Student: The target is the sulfur reduction protein DsrE, from the TACK group.

Target sequence: MATLKVVIKLLLGPYTFEHSEVAVKIAEKALERGAEVILFLYMDGVHCVKKGQKPREFANIEEKIAQLACRGVKVVACMRCATARGYSLEDVVEGSSFEPLHYFAEHVKSADVVITIGK

Starting nanobody, numbered sequentially: QVKLEESGGGLVQAGRSLRLSCAASEHLSSFLTMGWFRQAPGKERESVAVILIKSGVTSYADSVKGRFTISRDNAKKTLYLQMNSLKPEDTAVYYCAALEPGSTKFDSWGQGTQVTVSS

Here is the predicted structure of the unmutated complex.
């Protein structure tokens, strides 16, 4: 039985709209079904993995993504997007990687399902 | 080649405790995530508990939350699972597994240790 490969591209940051919460929920459901899951954080989506988030009235997206990474979700931030916003790897959730755009393109070519959230 | 070896399984009465150990042939820091999985007869293998090696962030299956605790000792190259308040439903072969940085699946597995919980 072939493992389903799901690529989720998230373009918007946390706490303004529900986009990051939706992306997390989709990743969780895909994992429950045994899928291989890659979460690409693009544009302002890279803020979702910033360390030190302390929302008072929202579910903490940093914590949710850390739990996804712990469960085997590949968490990837666009290198140009993250660097432009002043992030280095020490600033983000353990297990996150910074990758160029062609890394995303290669995984899209091999994915069974591609979901873009935020445009 | 990474080698993982489980120990500590056995037959135990419901309500009692067991502690599983997993000895790794490498420093645990060479892995992103390690975890315990289990497989009961006639069922698919399921995740029980996982831990991000560097940060210590954990994730547990709902069925074991509050009863099981995953931990690691980097100096001893050992992963642990403390299993309290055991139930007959916990009967399974328990496997230690490791996820390398950059991988989307757990690729290193032990041979398993049998845990049997009698009522």
């Amino acid at each position: 039985m072939a493992t389903l490969k799901v690529v989720i591209k998230l373009l918007l940051g946390p706490y303004t709209f529900e986009h990051s919460e939706v992306a997390v929920k989709i990743a969780e459901k895909a994992l429950e079904r045994g899928a291989e899951v890659i979460l690409f954080l693009y544009m302002d989506g890279v803020h979702c993995v910033k360390k030190g988030q302390k929302p008072r009235e929202f579910a903490n997206i940093e914590e949710k993504i850390a739990q996804l990474a712990c469960r085997g979700v590949k968490v990837v931030a666009c290198m140009r997007c993250a660097t432009a916003r002043g992030y280095s790897l020490e600033d983000v959730v353990e297990g996150s990687s910074f990758e160029p755009l062609h890394y995303f393109a290669e995984h899209v070519k091999s994915a069974d399902v591609v979901i873009t959230i935020g445009k | 080649q990474v080698k993982l070896e489980e120990s500590g399984g056995g037959l135990v009465q419901a309500g009692r405790s067991l502690r599983l150990s997993c000895a790794a042939s490498e420093h645990l820091s060479s892995f992103l995530t390690m975890g315990w999985f289990r497989q009961a007869p006639g069922k698919e293998r399921e995740s029980v508990a996982v831990i991000l090696i560097k940060s210590g962030v954990t994730s547990y299956a709902d069925s074991v939350k509050g009863r099981f605790t995953i931990s690691r000792d980097n100096a001893k190259k050992t992963l642990y699972l403390q299993m309290n308040s055991l139930k007959p439903e916990d009967t399974a072969v328990y496997y230690c597994a490791a996820l390398e940085p950059g991988s989307t699946k757990f690729d290193s597995w032990g041979q398993g240790t049998q845990v049997t919980v009698s009522s």

Tutor: Every structure and outcome here is computed, and none rests on a binding measurement.

Student: What does T58G+F106G do to the nanobody?

Tutor: It is predicted to bind worse. T58 in CDR2 only grazes target Q67 and C70, and F106 in CDR3 grazes C70 and R71. The mutant has no reliable placement, perhaps because glycines loosen the loops. The starting sequence remains the working design.

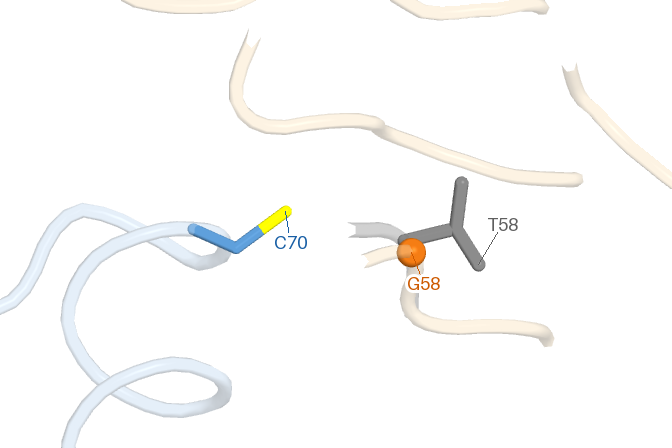
T58G beside target C70, with the old side chain gray, the new one orange and target residues blue. Only one of the repeated predictions is pictured each time, with dashes for its possible hydrogen bonds; only those that persist from model to model count as bonds in the text.

Student: And V50L+S55V, both in CDR2?

Tutor: The calculation disfavors it and settles on no clear binding mode. V50 rests against target C70 and R71, where leucine may be too long. S55 hydrogen-bonds to target E94, which a valine side chain cannot do. Neither swap is kept.

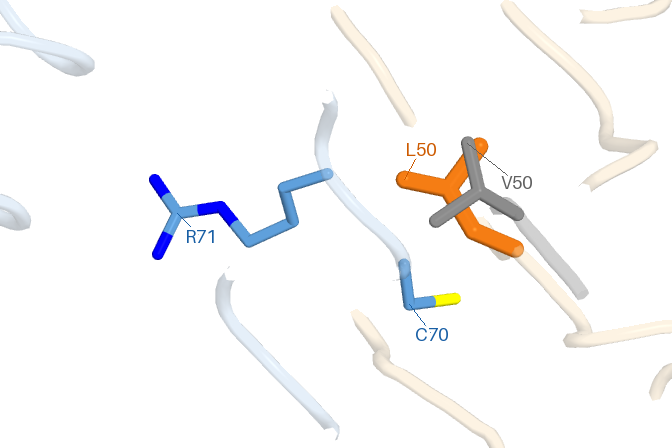
V50L with target C70 and R71.

Student: What about T33S+S59D?

Tutor: The modelled interaction gets much stronger. In CDR2, S59 simply lies against target R71, whereas D59 forms a salt bridge with it and touches Q67. In CDR1, S33 keeps threonine's contact with target C70 and adds a hydrogen bond to its backbone. Binder V50 loses R71, but L32 gains target E94, and L52 gains A66 and A69. Charge pairing and a smaller residue at 33 may both help. This becomes the working design.

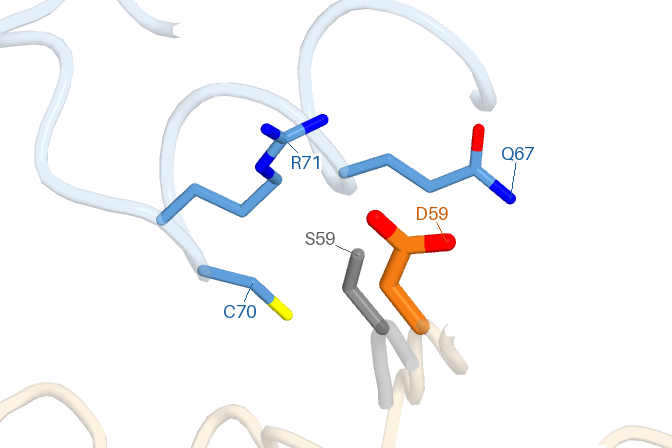
S59D with target Q67, C70 and R71.

Student: How does S55G+G102R compare with that?

Tutor: It is a far poorer predicted binder. G55 retains the backbone hydrogen bond to target E94 but loses serine's other bond and packing there. In CDR3, R102 only skims target K74, as glycine does, while bringing like charges close. Binder L52 also loses target A69. The working design stands.

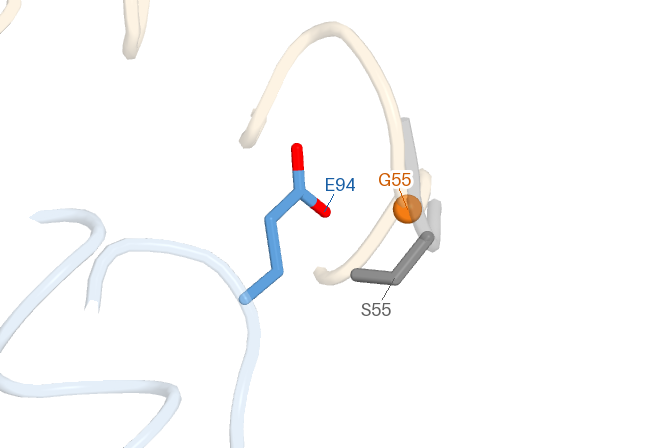
S55G with target E94.

Student: Next is S33K+F106I.

Tutor: That is predicted to be very damaging, and no dependable pose emerges. Lysine may not fit where little S33 bonds to the backbone of target C70. Isoleucine also removes the flat ring that lies against target R71 in the working design.

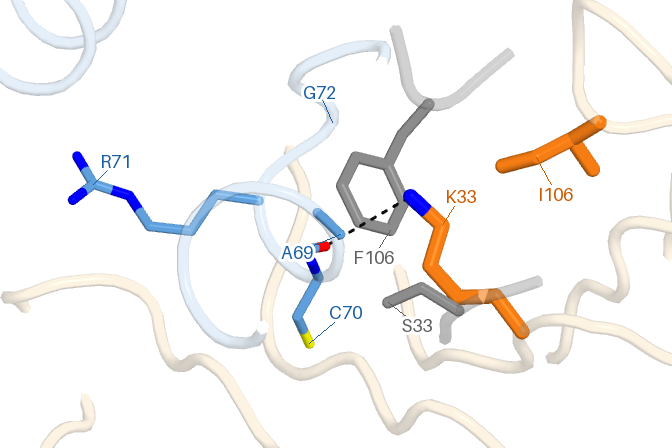
S33K+F106I with target A69, C70, R71 and G72.

Student: What happens with L32S+L99I?

Tutor: Predicted binding is much worse. L32 in CDR1 covers target E94 and G95, and L99 in CDR3 meets G72. Glycines expose backbone that a leucine can lie against. Serine offers less surface and isoleucine branches earlier, but the mutant's placement is too uncertain to show which matters.

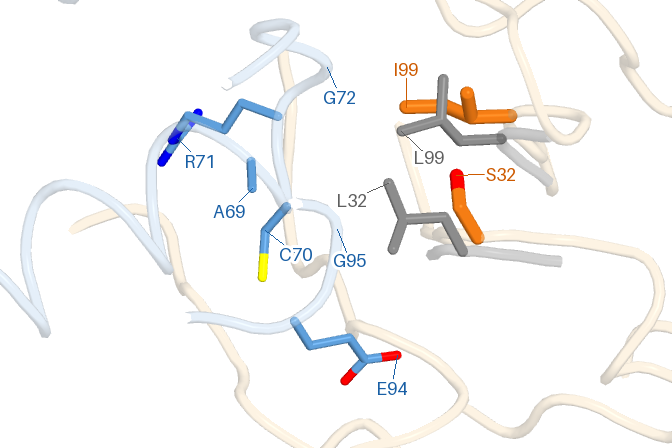
L99I+L32S with target A69, C70, R71, G72, E94 and G95.

Student: And L52F+G102V?

Tutor: The calculation strongly disfavors it, leaving the complex poorly defined. L52 in CDR2 nestles among target A66, A69, C70 and E94, where a phenyl ring might be too large. G102 hardly reaches target K74, though valine could restrict that loop's shape.

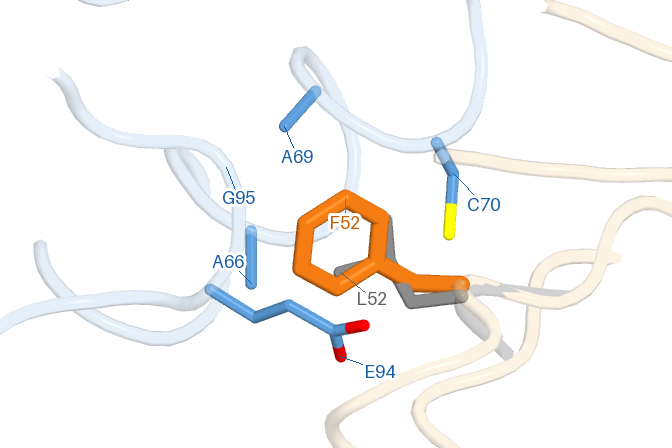
L52F laid onto the earlier design's pose, with target A66, A69, C70, E94 and G95.

Student: What comes of K54R+F106V?

Tutor: The modelled interaction gets much weaker. In CDR2, R54 keeps lysine's packing and backbone hydrogen bond with target E94, but V106 gives up phenylalanine's contact with target R71. Binder G102 and T104 pick up contacts with target K74, while L52 loses A69 and L99 loses G72. Losing the ring may unsettle CDR3, though R54 cannot be cleared.

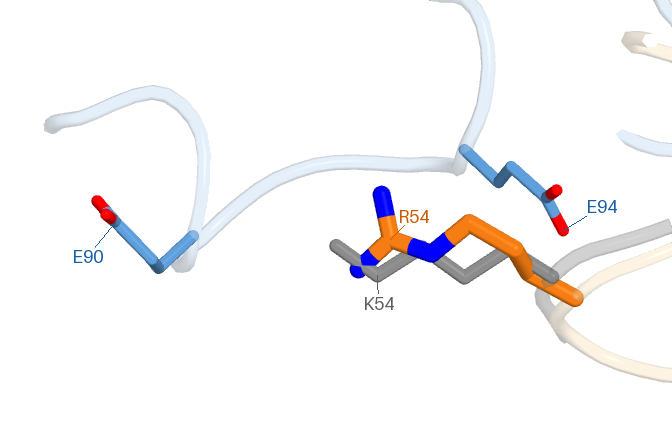
K54R with target E90 and E94.

Student: How about D59P+L99P?

Tutor: It is predicted to bind far worse, with no trustworthy pose. Proline cannot replace the salt bridge from D59 to target R71, and the leucine against target G72 goes too. Prolines also lack a backbone NH and could distort the nanobody itself.

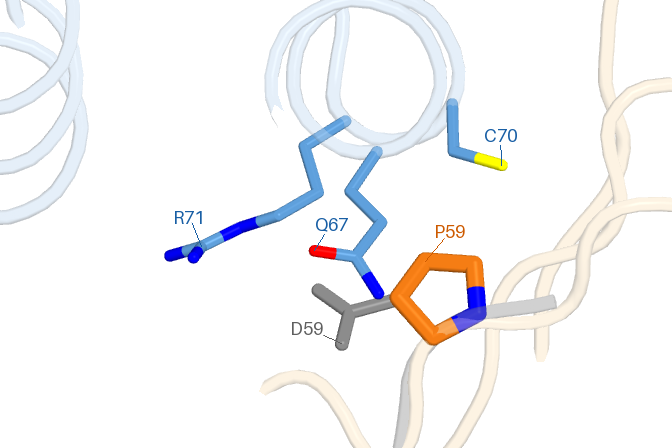
D59P laid onto the earlier design's pose, with target Q67, C70 and R71.

Student: And T104V+F106H, both in CDR3?

Tutor: This mutant is a much poorer predicted binder. T104 hydrogen-bonds to target E36, and valine has a similar shape without the hydroxyl. Histidine puts a smaller, more polar ring where F106 meets target R71. Either could matter, since the new contacts are unresolved.

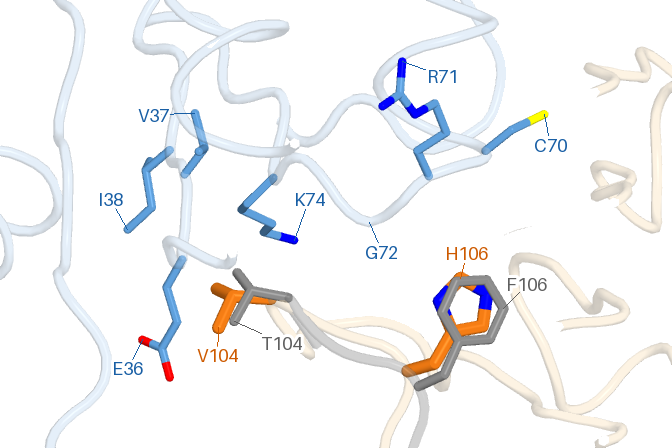
T104V+F106H with target E36, V37, I38, C70, R71, G72 and K74.

Student: What does K54R+V57L give?

Tutor: These CDR2 swaps are predicted to be highly damaging together. R54 still engages target E94, and L57 touches target A66 as valine does. Nearby, however, binder L52 loses contact with target A69, S55 packs less against E94, and D59 slips off Q67. Larger side chains may nudge the loop, though those changes hardly explain so large a drop.

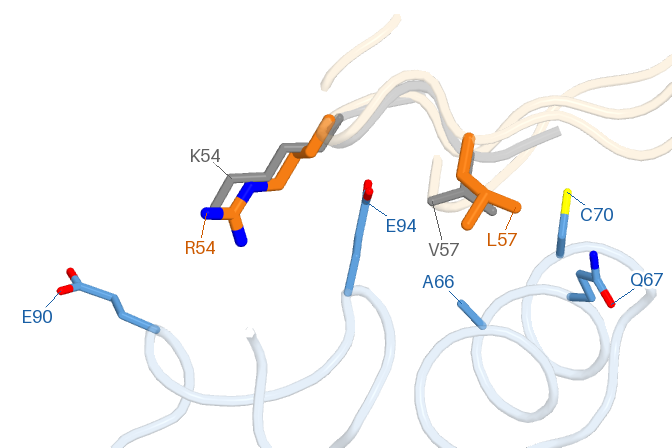
V57L+K54R with target A66, Q67, C70, E90 and E94.

Student: Then T58R+D59R?

Tutor: It is heavily disfavored by the calculation and finds no convincing placement. T58 only brushes target Q67, but D59 pairs with target R71. Reversing that charge plausibly turns attraction into repulsion, and a second arginine adds bulk and more positive charge.

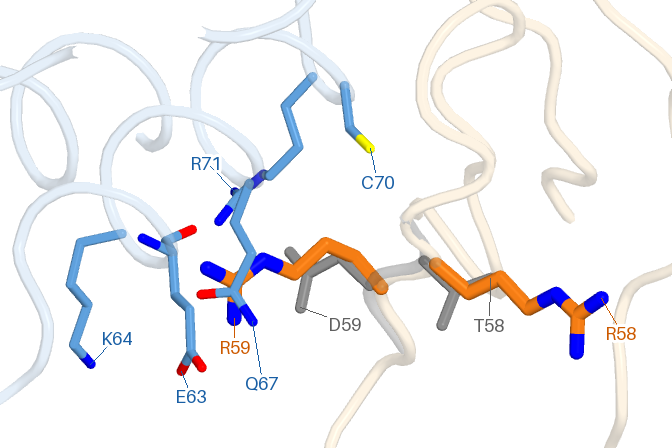
D59R+T58R laid onto the earlier design's pose, with target E63, K64, Q67, C70 and R71.

Student: What about G102D+F106I?

Tutor: Binding is predicted to be far worse. Aspartate might in principle pair with target K74, which G102 skims, but there is no reliable pose to support that. Isoleucine again removes the ring from target R71, though both F106I mutants carry a second swap.

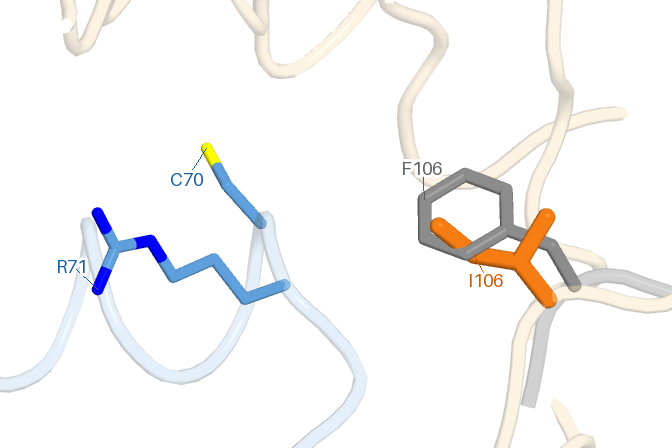
F106I with target C70 and R71.

Student: And L52H+F106Y?

Tutor: This pair is predicted to be advantageous. H52 keeps leucine's contacts with target A66, C70 and E94, drops A69, and hydrogen-bonds to the backbone of E94. Y106 trades packing against target R71 for a hydrogen bond to the backbone of C70. Binder V57 gains target E63 and Q67, and the backbone of T58 bonds to Q67. Meanwhile S33 loses its bond to C70, and K54 and S55 lose their backbone bonds to E94.

Both new rings seem suited to reaching exposed target backbone with a polar group, though the credit cannot be divided. This is now the working design.

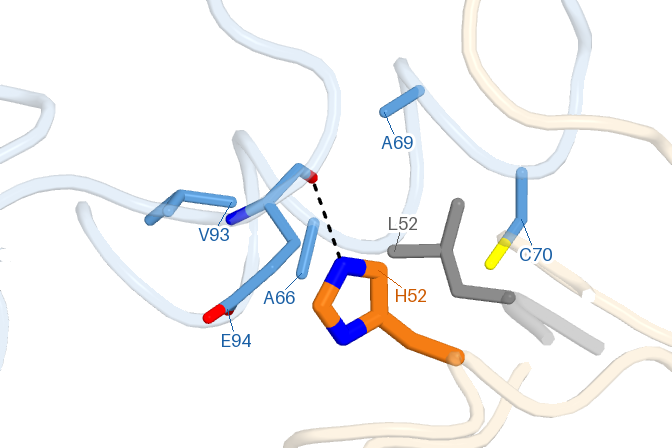
L52H with target A66, A69, C70, V93 and E94.

Student: From there, what does V50E+S55L do?

Tutor: The modelled interaction becomes far weaker, and the pose is uncertain. V50 sits against target C70, where glutamate could bury an unpaired charge. S55 now only grazes target A66, so lost contacts say little about leucine's effect.

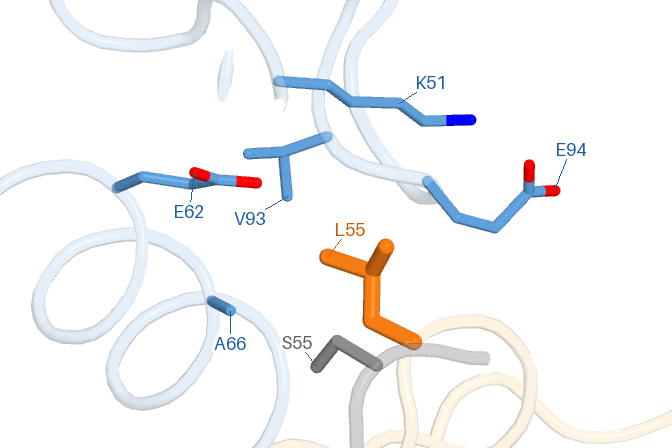
S55L with target K51, E62, A66, V93 and E94.

Student: How does H52F+T104S fare?

Tutor: It is a far poorer predicted binder, without a settled pose. Phenylalanine cannot make histidine's hydrogen bond to target E94. Leucine manages without it, so ring size may matter too. Serine also trims T104, which now rests against target G72 and K74.

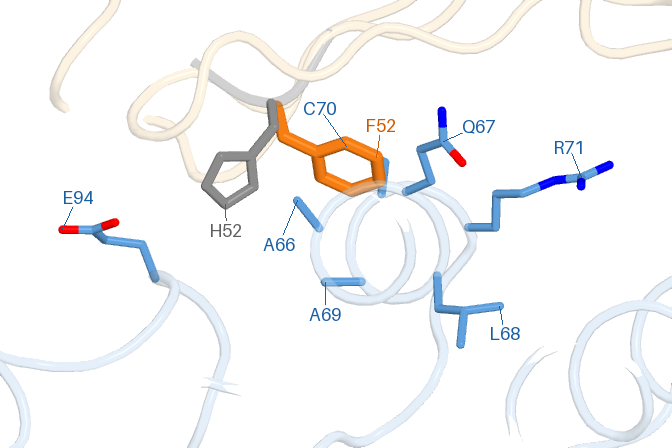
H52F laid onto the earlier design's pose, with target A66, Q67, L68, A69, C70, R71 and E94.

Student: And S33R+Y106F?

Tutor: The calculation strongly disfavors it and yields no credible arrangement. Y106F removes the hydroxyl suited to bonding with the backbone of target C70, yet earlier working designs accommodate phenylalanine. That casts suspicion on arginine, which, like lysine, may crowd the spot where S33 meets C70.

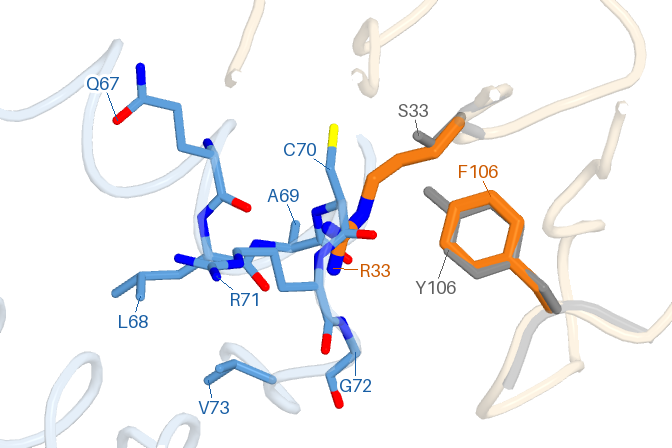
S33R+Y106F laid onto the earlier design's pose, with target Q67, L68, A69, C70, R71, G72 and V73.

Student: What about K54H+D59L?

Tutor: It is predicted to bind much worse, and the nanobody docks differently. H54 has no steady contact, whereas K54 lies against target E94. L59 leaves target Q67 and R71 for hydrophobic L89 and F98. Losing the salt bridge may release the original pose.

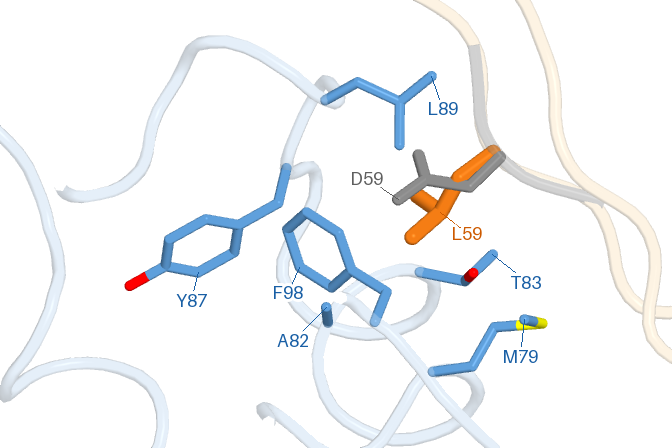
D59L with the old binder laid onto the new pose, showing target M79, A82, T83, Y87, L89 and F98.

Student: Which design is best overall?

Tutor: The one carrying T33S+L52H+S59D+F106Y. It is a far better predicted binder than the start, with a confidently modelled interface.

Final sequence: QVKLEESGGGLVQAGRSLRLSCAASEHLSSFLSMGWFRQAPGKERESVAVIHIKSGVTDYADSVKGRFTISRDNAKKTLYLQMNSLKPEDTAVYYCAALEPGSTKYDSWGQGTQVTVSS

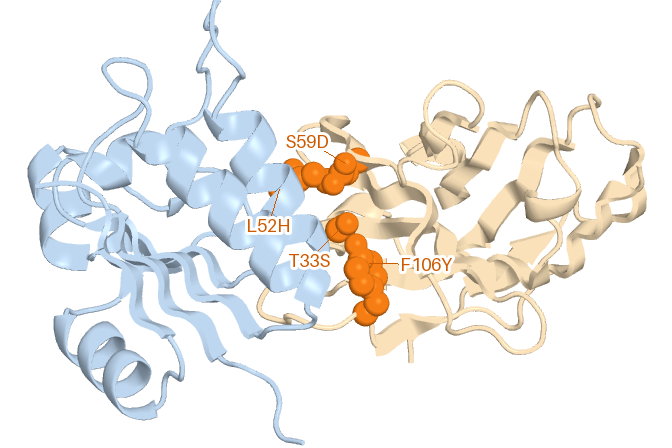
The whole final complex, with the target pale blue, the binder pale orange and side chains that differ from the start as orange spheres.

Student: So what does this target want from a binder?

Tutor: The predictions favor a close fit around the target helix bearing A66, Q67, C70 and R71, and the loop at E94 and G95. On the binder, that means aspartate at 59 to pair with R71, small serine at 33 against C70, and polar rings that reach target backbone: histidine at 52 for E94 and tyrosine at 106 for C70. Binder L32, V50, K54, V57, L99 and T104 supply the surrounding packing, and the backbone of T58 bonds to Q67.

The predictions disfavor mutants with long positive side chains at 33, phenylalanine at 52, larger residues at 50, no aromatic ring at 106, or loss of the acid at 59. Because the swaps all come in pairs, each single-position preference remains an inference.